Engineer: The target is a pilus assembly protein from Verrucomicrobiae: MKHAVLLDTGPLVALLDRRDQWHAWAKDAAKQVRLPWLTTEAILTEACFLLASHSDALKQIEAYASRGAFQLLPLTADALRTALSIMRKYADVPMSFADASLVLNSELQPQASIFTLDSDFSIYRRQDGTPLQLLAPFAA

The starting binder is a nanobody: EVQLVESGGGLVQAGGSLRLFCAASGFTVRDYIIAWLRQAPGKRREWVALISEGGIINYADSVKDRFTISRDNAKNTVSLQMNSLKPEDTAIYFCARWKRRDSDLWGQGTQVTVSS

Modelled complex:
């Protein structure tokens, strides 16, 4: 059965850049992932910046978008406040706004695993204190 | 001061076996995610295997069931047992300490050459 995911920047970049050292992992992991990928504008902002110098990568993102691969979760005023609160909680790790946008949405999408290459997601916790569900090379 | 040193590489015939070692100094391997990666001539570095601080082990599909990663906390080493070697396994093999999105410490690499 394919998994619902909250998509982080790392696997998206790794999937779209065949030169990335995690490309093979991202490709194999993506076979287990259900579309659409849940994600946020903050994540796409990071991914597009990182891929700007890679030929064809932005065209690939456009192709994925045209097929309905991305479901963008909204940044409401409540979501913004929650993200900033989480960032303050993890200020010493630290946590980016893009990371916080996925952590807050993990509460609203409890069936979704965070699809990531960032081991800091092993540190962050749900509001009830339990570990986040991860699809990552370093997670079960 | 903080180092990873790979050893155990060499020339081996196809179908043979080889064991690589990654020795750490200046830090404890158990506290980090340690990965093996490889780089074949003219190719990009690619992930092979990893072991997390919690003991989670994972492999690239191309090496699954042929390679075994393990950790020896007493010797502060991580090893990679490579069986049923193929010419396409020929590469420089690196061990690396994973931190966040990428590795922050690399060894010098050890050459593995698999002849037909």
């Amino acid at each position: 059965m394919k998994h619902a995911v909250l998509l982080d920047t790392g696997p998206l970049v790794a999937l779209l850049d065949r030169r990335d050292q995690w490309h093979a992992w991202a490709k194999d992991a993506a076979k287990q992932v259900r579309l659409p990928w849940l994600t946020t504008e903050a994540i796409l902002t990071e991914a597009c910046f990182l891929l700007a110098s890679h030929s064809d990568a932005l065209k690939q993102i456009e192709a994925y978008a045209s097929r309905g691969a991305f479901q963008l979760l909204p940044l409401t005023a409540d979501a913004l406040r929650t993200a900033l609160s989480i960032m303050r909680k993890y200020a010493d790790v630290p946590m980016s706004f893009a990371d916080a946008s996925l952590v807050l949405n993990s509460e609203l999408q409890p069936q979704a695993s965070i699809f990531t290459l960032d081991s800091d997601f092993s540190i962050y916790r749900r509001q009830d204190g339990t570990p986040l569900q991860l699809l990552a090379p370093f997670a079960a | 001061e903080v180092q990873l040193v790979e050893s155990g590489g060499g020339l081996v015939q196809a179908g043979g076996s080889l064991r690589l070692f990654c020795a750490a100094s200046g830090f404890t391997v158990r506290d980090y995610i340690i990965a093996w990666l490889r780089q074949a001539p003219g190719k990009r570095r690619e992930w092979v295997a990893l072991i997390s601080e919690g003991g989670i082990i994972n492999y690239a599909d191309s090496v699954k069931d042929r390679f075994t990663i393990s950790r020896d906390n007493a010797k502060n080493t991580v090893s990679l047992q490579m069986n049923s070697l193929k010419p396409e396994d020929t590469a420089i093999y690196f061990c690396a300490r994973w931190k966040r999105r990428d590795s922050d410490l690399w060894g010098q690499g050890t050459q593995v050459t698999v002849s037909s």

Where do they meet?

Analyst: The binder's framework, CDR2 and CDR3 meet the target around Q21, W22 and W25, the L117–D120 loop, and the tail from P137 onward. Numbering is sequential along each chain, not an antibody scheme. All structures and outcomes here are computed, with each effect judged from a predicted interface rather than measured. Each design is compared with the incumbent, the best so far.

Engineer: What does R100G do in CDR3? The arginine hydrogen-bonds to the backbone of target V93 and forms a salt bridge with target D120.

Analyst: The predicted effect is positive, and this becomes the incumbent. G100 hydrogen-bonds through its backbone to target S119. Glycine's flexibility may let the loop settle more comfortably, outweighing the lost salt bridge.

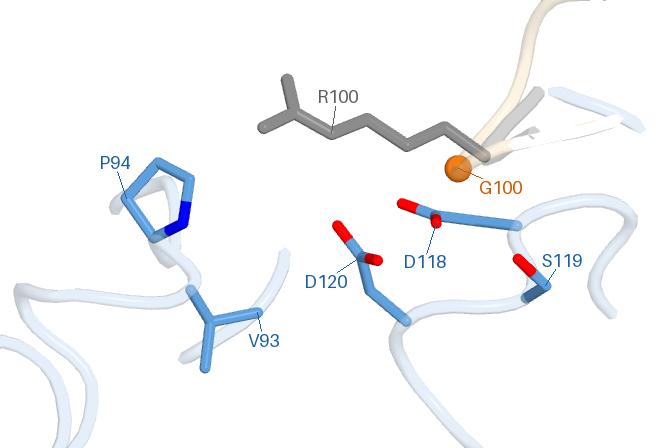
R100G near target V93, S119 and D120, with the old side chain gray, the new one orange and target residues blue. Dashes in these pictures mark polar contacts in a single prediction; the text goes by what most predictions agree on, which may be fewer bonds.

Engineer: In CDR2, N58 hydrogen-bonds to the backbone of target P137. What about N58Q?

Analyst: Predicted binding is much weaker, and the binder has no reliable placement. Glutamine keeps the amide, but its extra carbon may carry it past its partner.

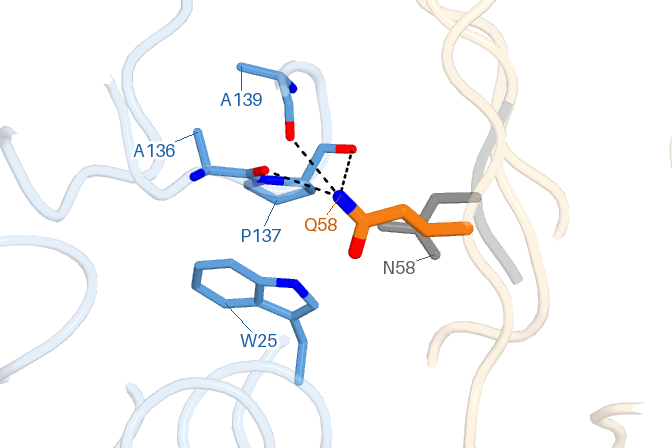
N58Q near target W25, P137 and A139.

Engineer: And N58V+R101Y? Besides N58's bond, this alters R101, which rests against target D118 and forms a salt bridge with target E46.

Analyst: The pair is predicted to bind far more weakly, with no dependable pose. Valine's side chain cannot hydrogen-bond and tyrosine lacks the positive charge, so either could be responsible.

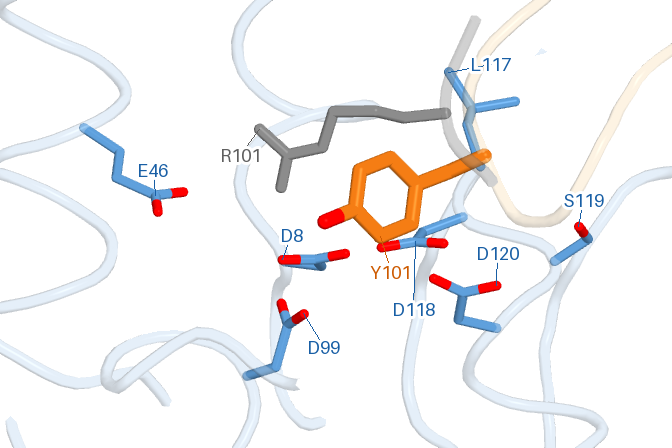
R101Y near target E46, D99 and D118, with the variant laid onto the earlier design's pose.

Engineer: What if N58I alone replaces the asparagine bonded to target P137?

Analyst: The predicted effect is strongly negative, and the pose is again uncertain. A hydrophobic side chain probably cannot substitute for that polar link.

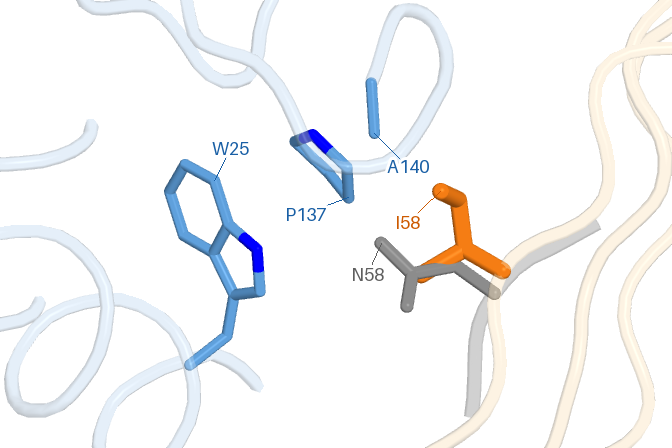
N58I near target W25, P137 and A140.

Engineer: How does K99L+S103F fare in CDR3? The binder's K99 only grazes target S119, and its S103 has no consistent contact.

Analyst: Predicted binding is stronger, so both replacements join G100 in the incumbent. L99 still just brushes S119, while F103 lies against target Q21 and W22. That added aromatic contact is a plausible reason, though the two replacements are not separated.

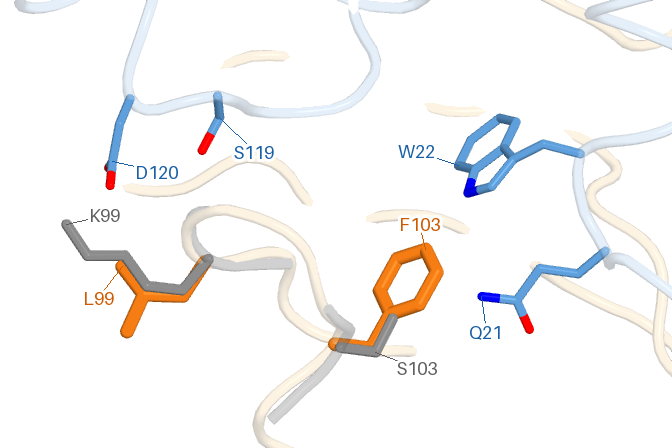
K99L+S103F near target Q21, W22, S119 and D120.

Engineer: L50 in CDR2 sits against target P137 and F138. What happens with L50F?

Analyst: This design is predicted to bind much more weakly, and no trustworthy pose emerges. The ring may be too bulky for the space leucine fills.

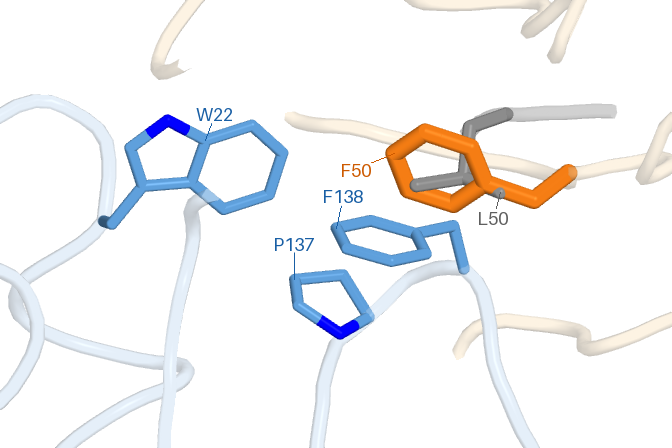
L50F near target W22, P137 and F138.

Engineer: Consider W98V+G100Q in CDR3. W98 contacts target W22, L117, P137 and F138, while G100's backbone bonds to target S119.

Analyst: The predicted effect is negative and large, leaving the binder's position unresolved. Valine may leave a hydrophobic gap and glutamine may constrain the loop, but their shares are unknown.

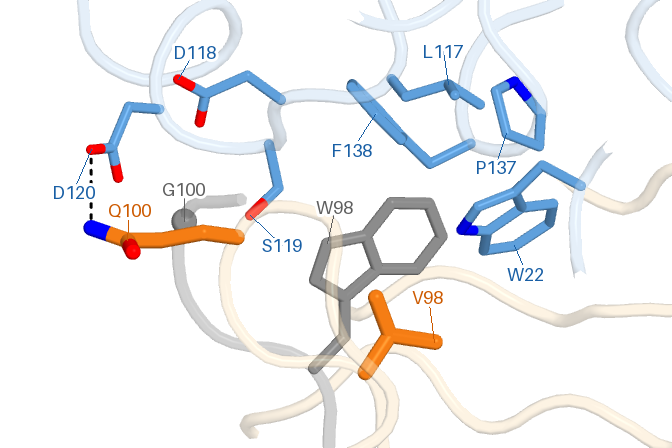
W98V+G100Q near target W22, L117, S119 and F138.

Engineer: What about I56Y+R101N? I56 in CDR2 lies along target F138, A139 and A140. In the incumbent, R101 forms salt bridges with target E46, D99 and D118.

Analyst: Predicted binding is weaker. Y56 keeps the tail contacts and adds a hydrogen bond to the backbone of A139. N101 still touches D118 but has no salt bridges. Losing the charge beside this acidic cluster is the likelier cost, although neither replacement appears alone.

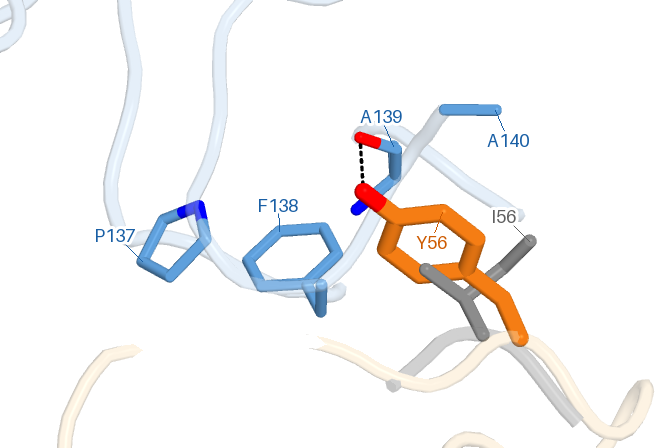
I56Y near target F138, A139 and A140.

Engineer: And I33V+G100H? I33 in CDR1 touches target F138, and G100 has its backbone links to target S119.

Analyst: Together they are predicted to bind far more weakly. Yet V33 still touches F138, and H100 keeps the S119 links while adding a hydrogen bond to target D120. Binder L50 and S52 also gain contact with target W22 and F138, respectively. These contacts don't explain the loss.

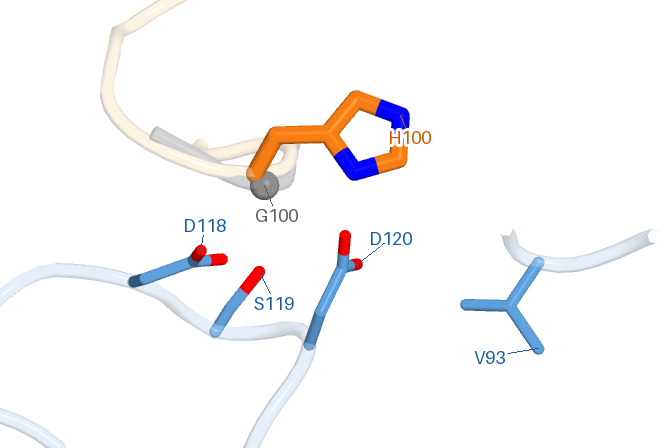
G100H near target D118, S119 and D120.

Engineer: Back at the asparagine that bonds to target P137, what does N58H do?

Analyst: Its predicted effect is strongly negative. H58 lies against target W25 and P137 and hydrogen-bonds to W25, but the bond to the P137 backbone is gone. The new partner apparently doesn't compensate.

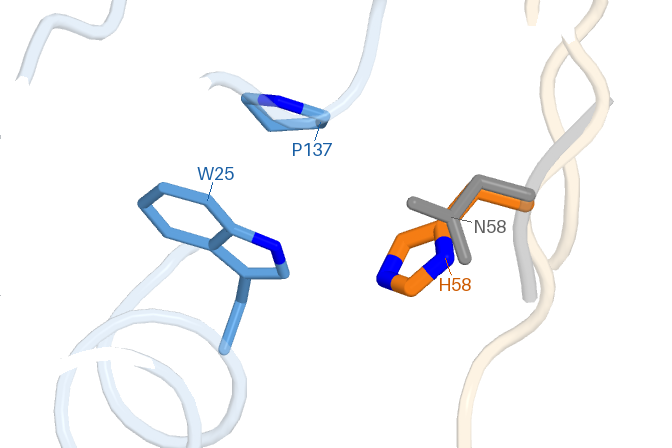
N58H near target W25 and P137.

Engineer: How about W98Y, where the tryptophan nestles among target W22, L117, P137 and F138?

Analyst: Predicted binding is much stronger, and Y98 enters the incumbent. It gives up P137, keeps W22, L117 and F138, and hydrogen-bonds to the backbone of L117. Binder L50 also gains contact with W22. Tyrosine probably suits this spot because its ring covers hydrophobic surface while its hydroxyl can reach a backbone partner.

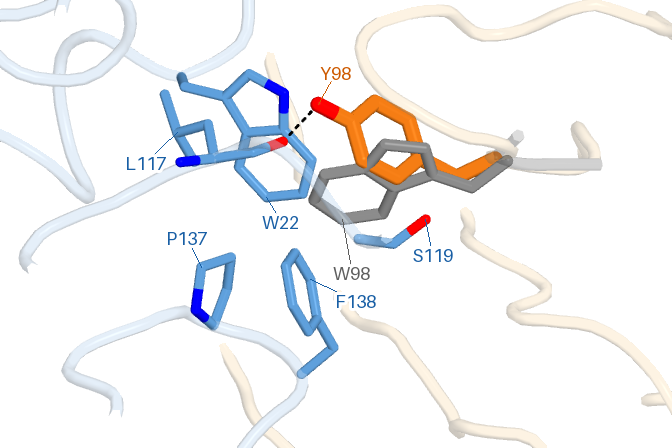
W98Y near target W22, L117, P137 and F138.

Engineer: With Y98 present, L50 touches target W22, P137 and F138. How does L50F fare in this setting?

Analyst: It is predicted to bind more weakly than the incumbent. F50 keeps those neighbors, but the binder shifts. Binder I33 and Y98 gain contact with target S119, and binder E53 bonds to target S122. Meanwhile, framework L37 and W47 lose their links to target Q21, and R44 leaves target R19. The larger ring seems to fit only by displacing the framework.

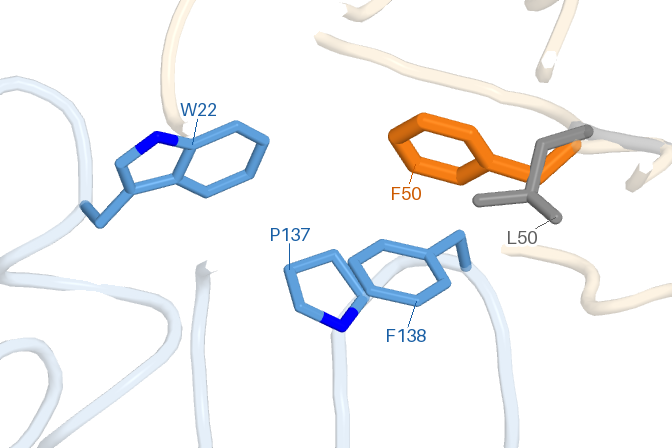
L50F near target W22, P137 and F138, with the old binder laid onto the new pose.

Engineer: What about N58D, a residue of similar shape to the asparagine bonded to target P137?

Analyst: The predicted effect is negative. D58 makes only glancing contact with target W25 and P137. Proline's backbone offers a carbonyl acceptor, and charged aspartate cannot donate to it. With the other replacements here, this suggests that both a donor and asparagine's reach matter.

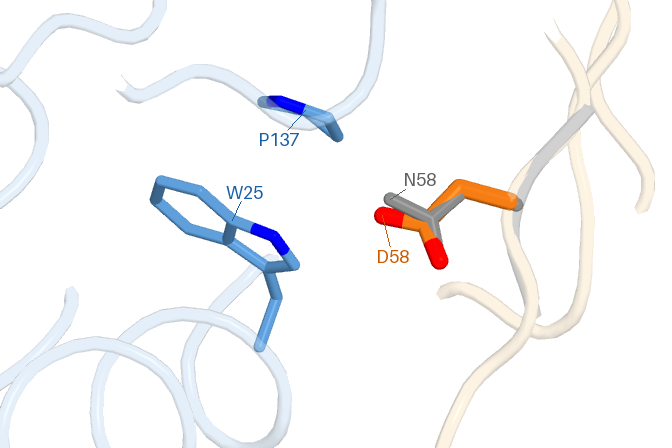
N58D near target W25 and P137.

Engineer: And I33D+I56V? Both isoleucines touch target F138, and I56 also reaches target A139 and A140.

Analyst: Predicted binding is far weaker, with no credible docking arrangement. A charge beside F138's ring could be costly, as could reduced cover over the tail. The pair doesn't tell us which.

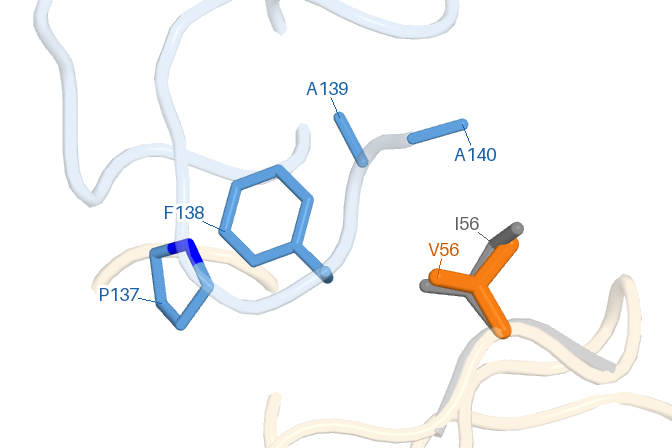
I56V near target F138, A139 and A140, with the variant laid onto the earlier design's pose.

Engineer: Y98W+G100R restores the starting residues at both positions. Y98 currently bonds to the backbone of target L117, and G100 to target S119. What follows?

Analyst: The predicted effect is strongly negative. W98 regains target P137 but loses the L117 hydrogen bond. R100 keeps the S119 links and forms a salt bridge with target D120, so glycine isn't required for those links. Both reversals undo earlier gains and may each contribute.

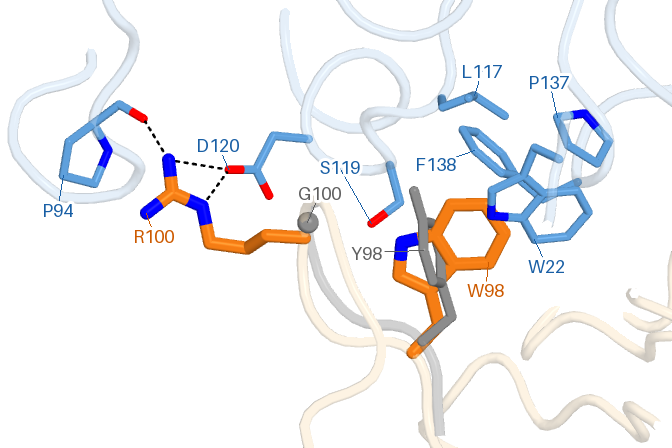
Y98W+G100R near target W22, L117, S119 and D120.

Engineer: What about Y98L+R101H? Y98 touches target W22, L117 and F138, and R101 pairs with target E46, D99 and D118.

Analyst: This design is predicted to bind more weakly. L98 retains only F138, while H101 touches D118 without any salt bridge. Leucine lacks the ring and hydroxyl, and histidine is shorter than arginine and mostly neutral, so both may cost something.

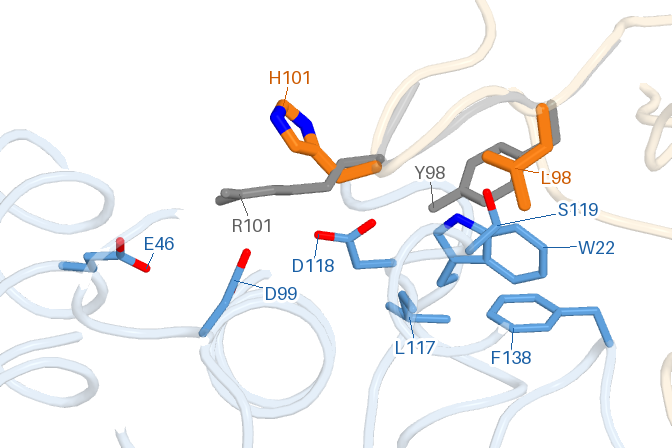
Y98L+R101H near target W22, E46, D99, L117, D118 and F138.

Engineer: Which design is best overall?

Analyst: The one carrying W98Y+K99L+R100G+S103F, all in CDR3. It is predicted to bind much more tightly than the start, with a confidently modelled interface. Its sequence is: EVQLVESGGGLVQAGGSLRLFCAASGFTVRDYIIAWLRQAPGKRREWVALISEGGIINYADSVKDRFTISRDNAKNTVSLQMNSLKPEDTAIYFCARYLGRDFDLWGQGTQVTVSS

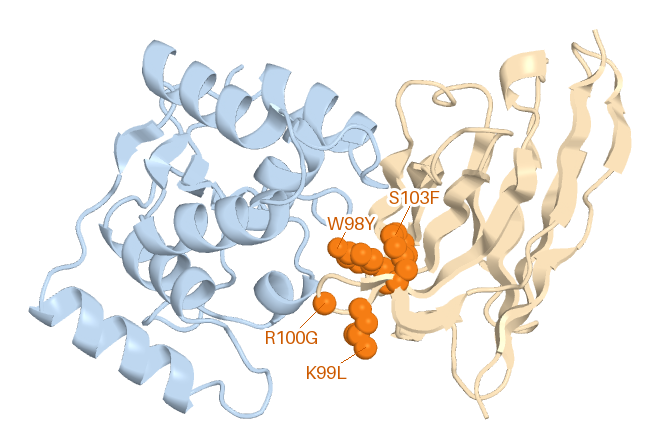
The whole final complex, with the target pale blue, the binder pale orange and side chains that differ from the start as orange spheres.

Engineer: So what does this target want from a binder?

Analyst: The predictions favor tyrosine at binder position 98, covering target W22, L117 and F138 while bonding to the L117 backbone. They favor asparagine at 58 for the backbone of target P137, and glycine at 100 beside target S119. Arginine at 101 suits the acidic cluster of target E46, D99 and D118, though its replacements appear only in pairs. Phenylalanine at 103, against target Q21 and W22, is favored together with leucine at 99.

Around target F138, the best design keeps aliphatic side chains at binder I33, L50 and I56. Its framework contributes too, with L37, W47 and W106 meeting target Q21.

The predictions argue against replacing N58, enlarging L50 to phenylalanine, or dropping the charge at 101. They also caution against chasing target D120 from position 100, since an extra hydrogen bond or salt bridge need not improve predicted binding.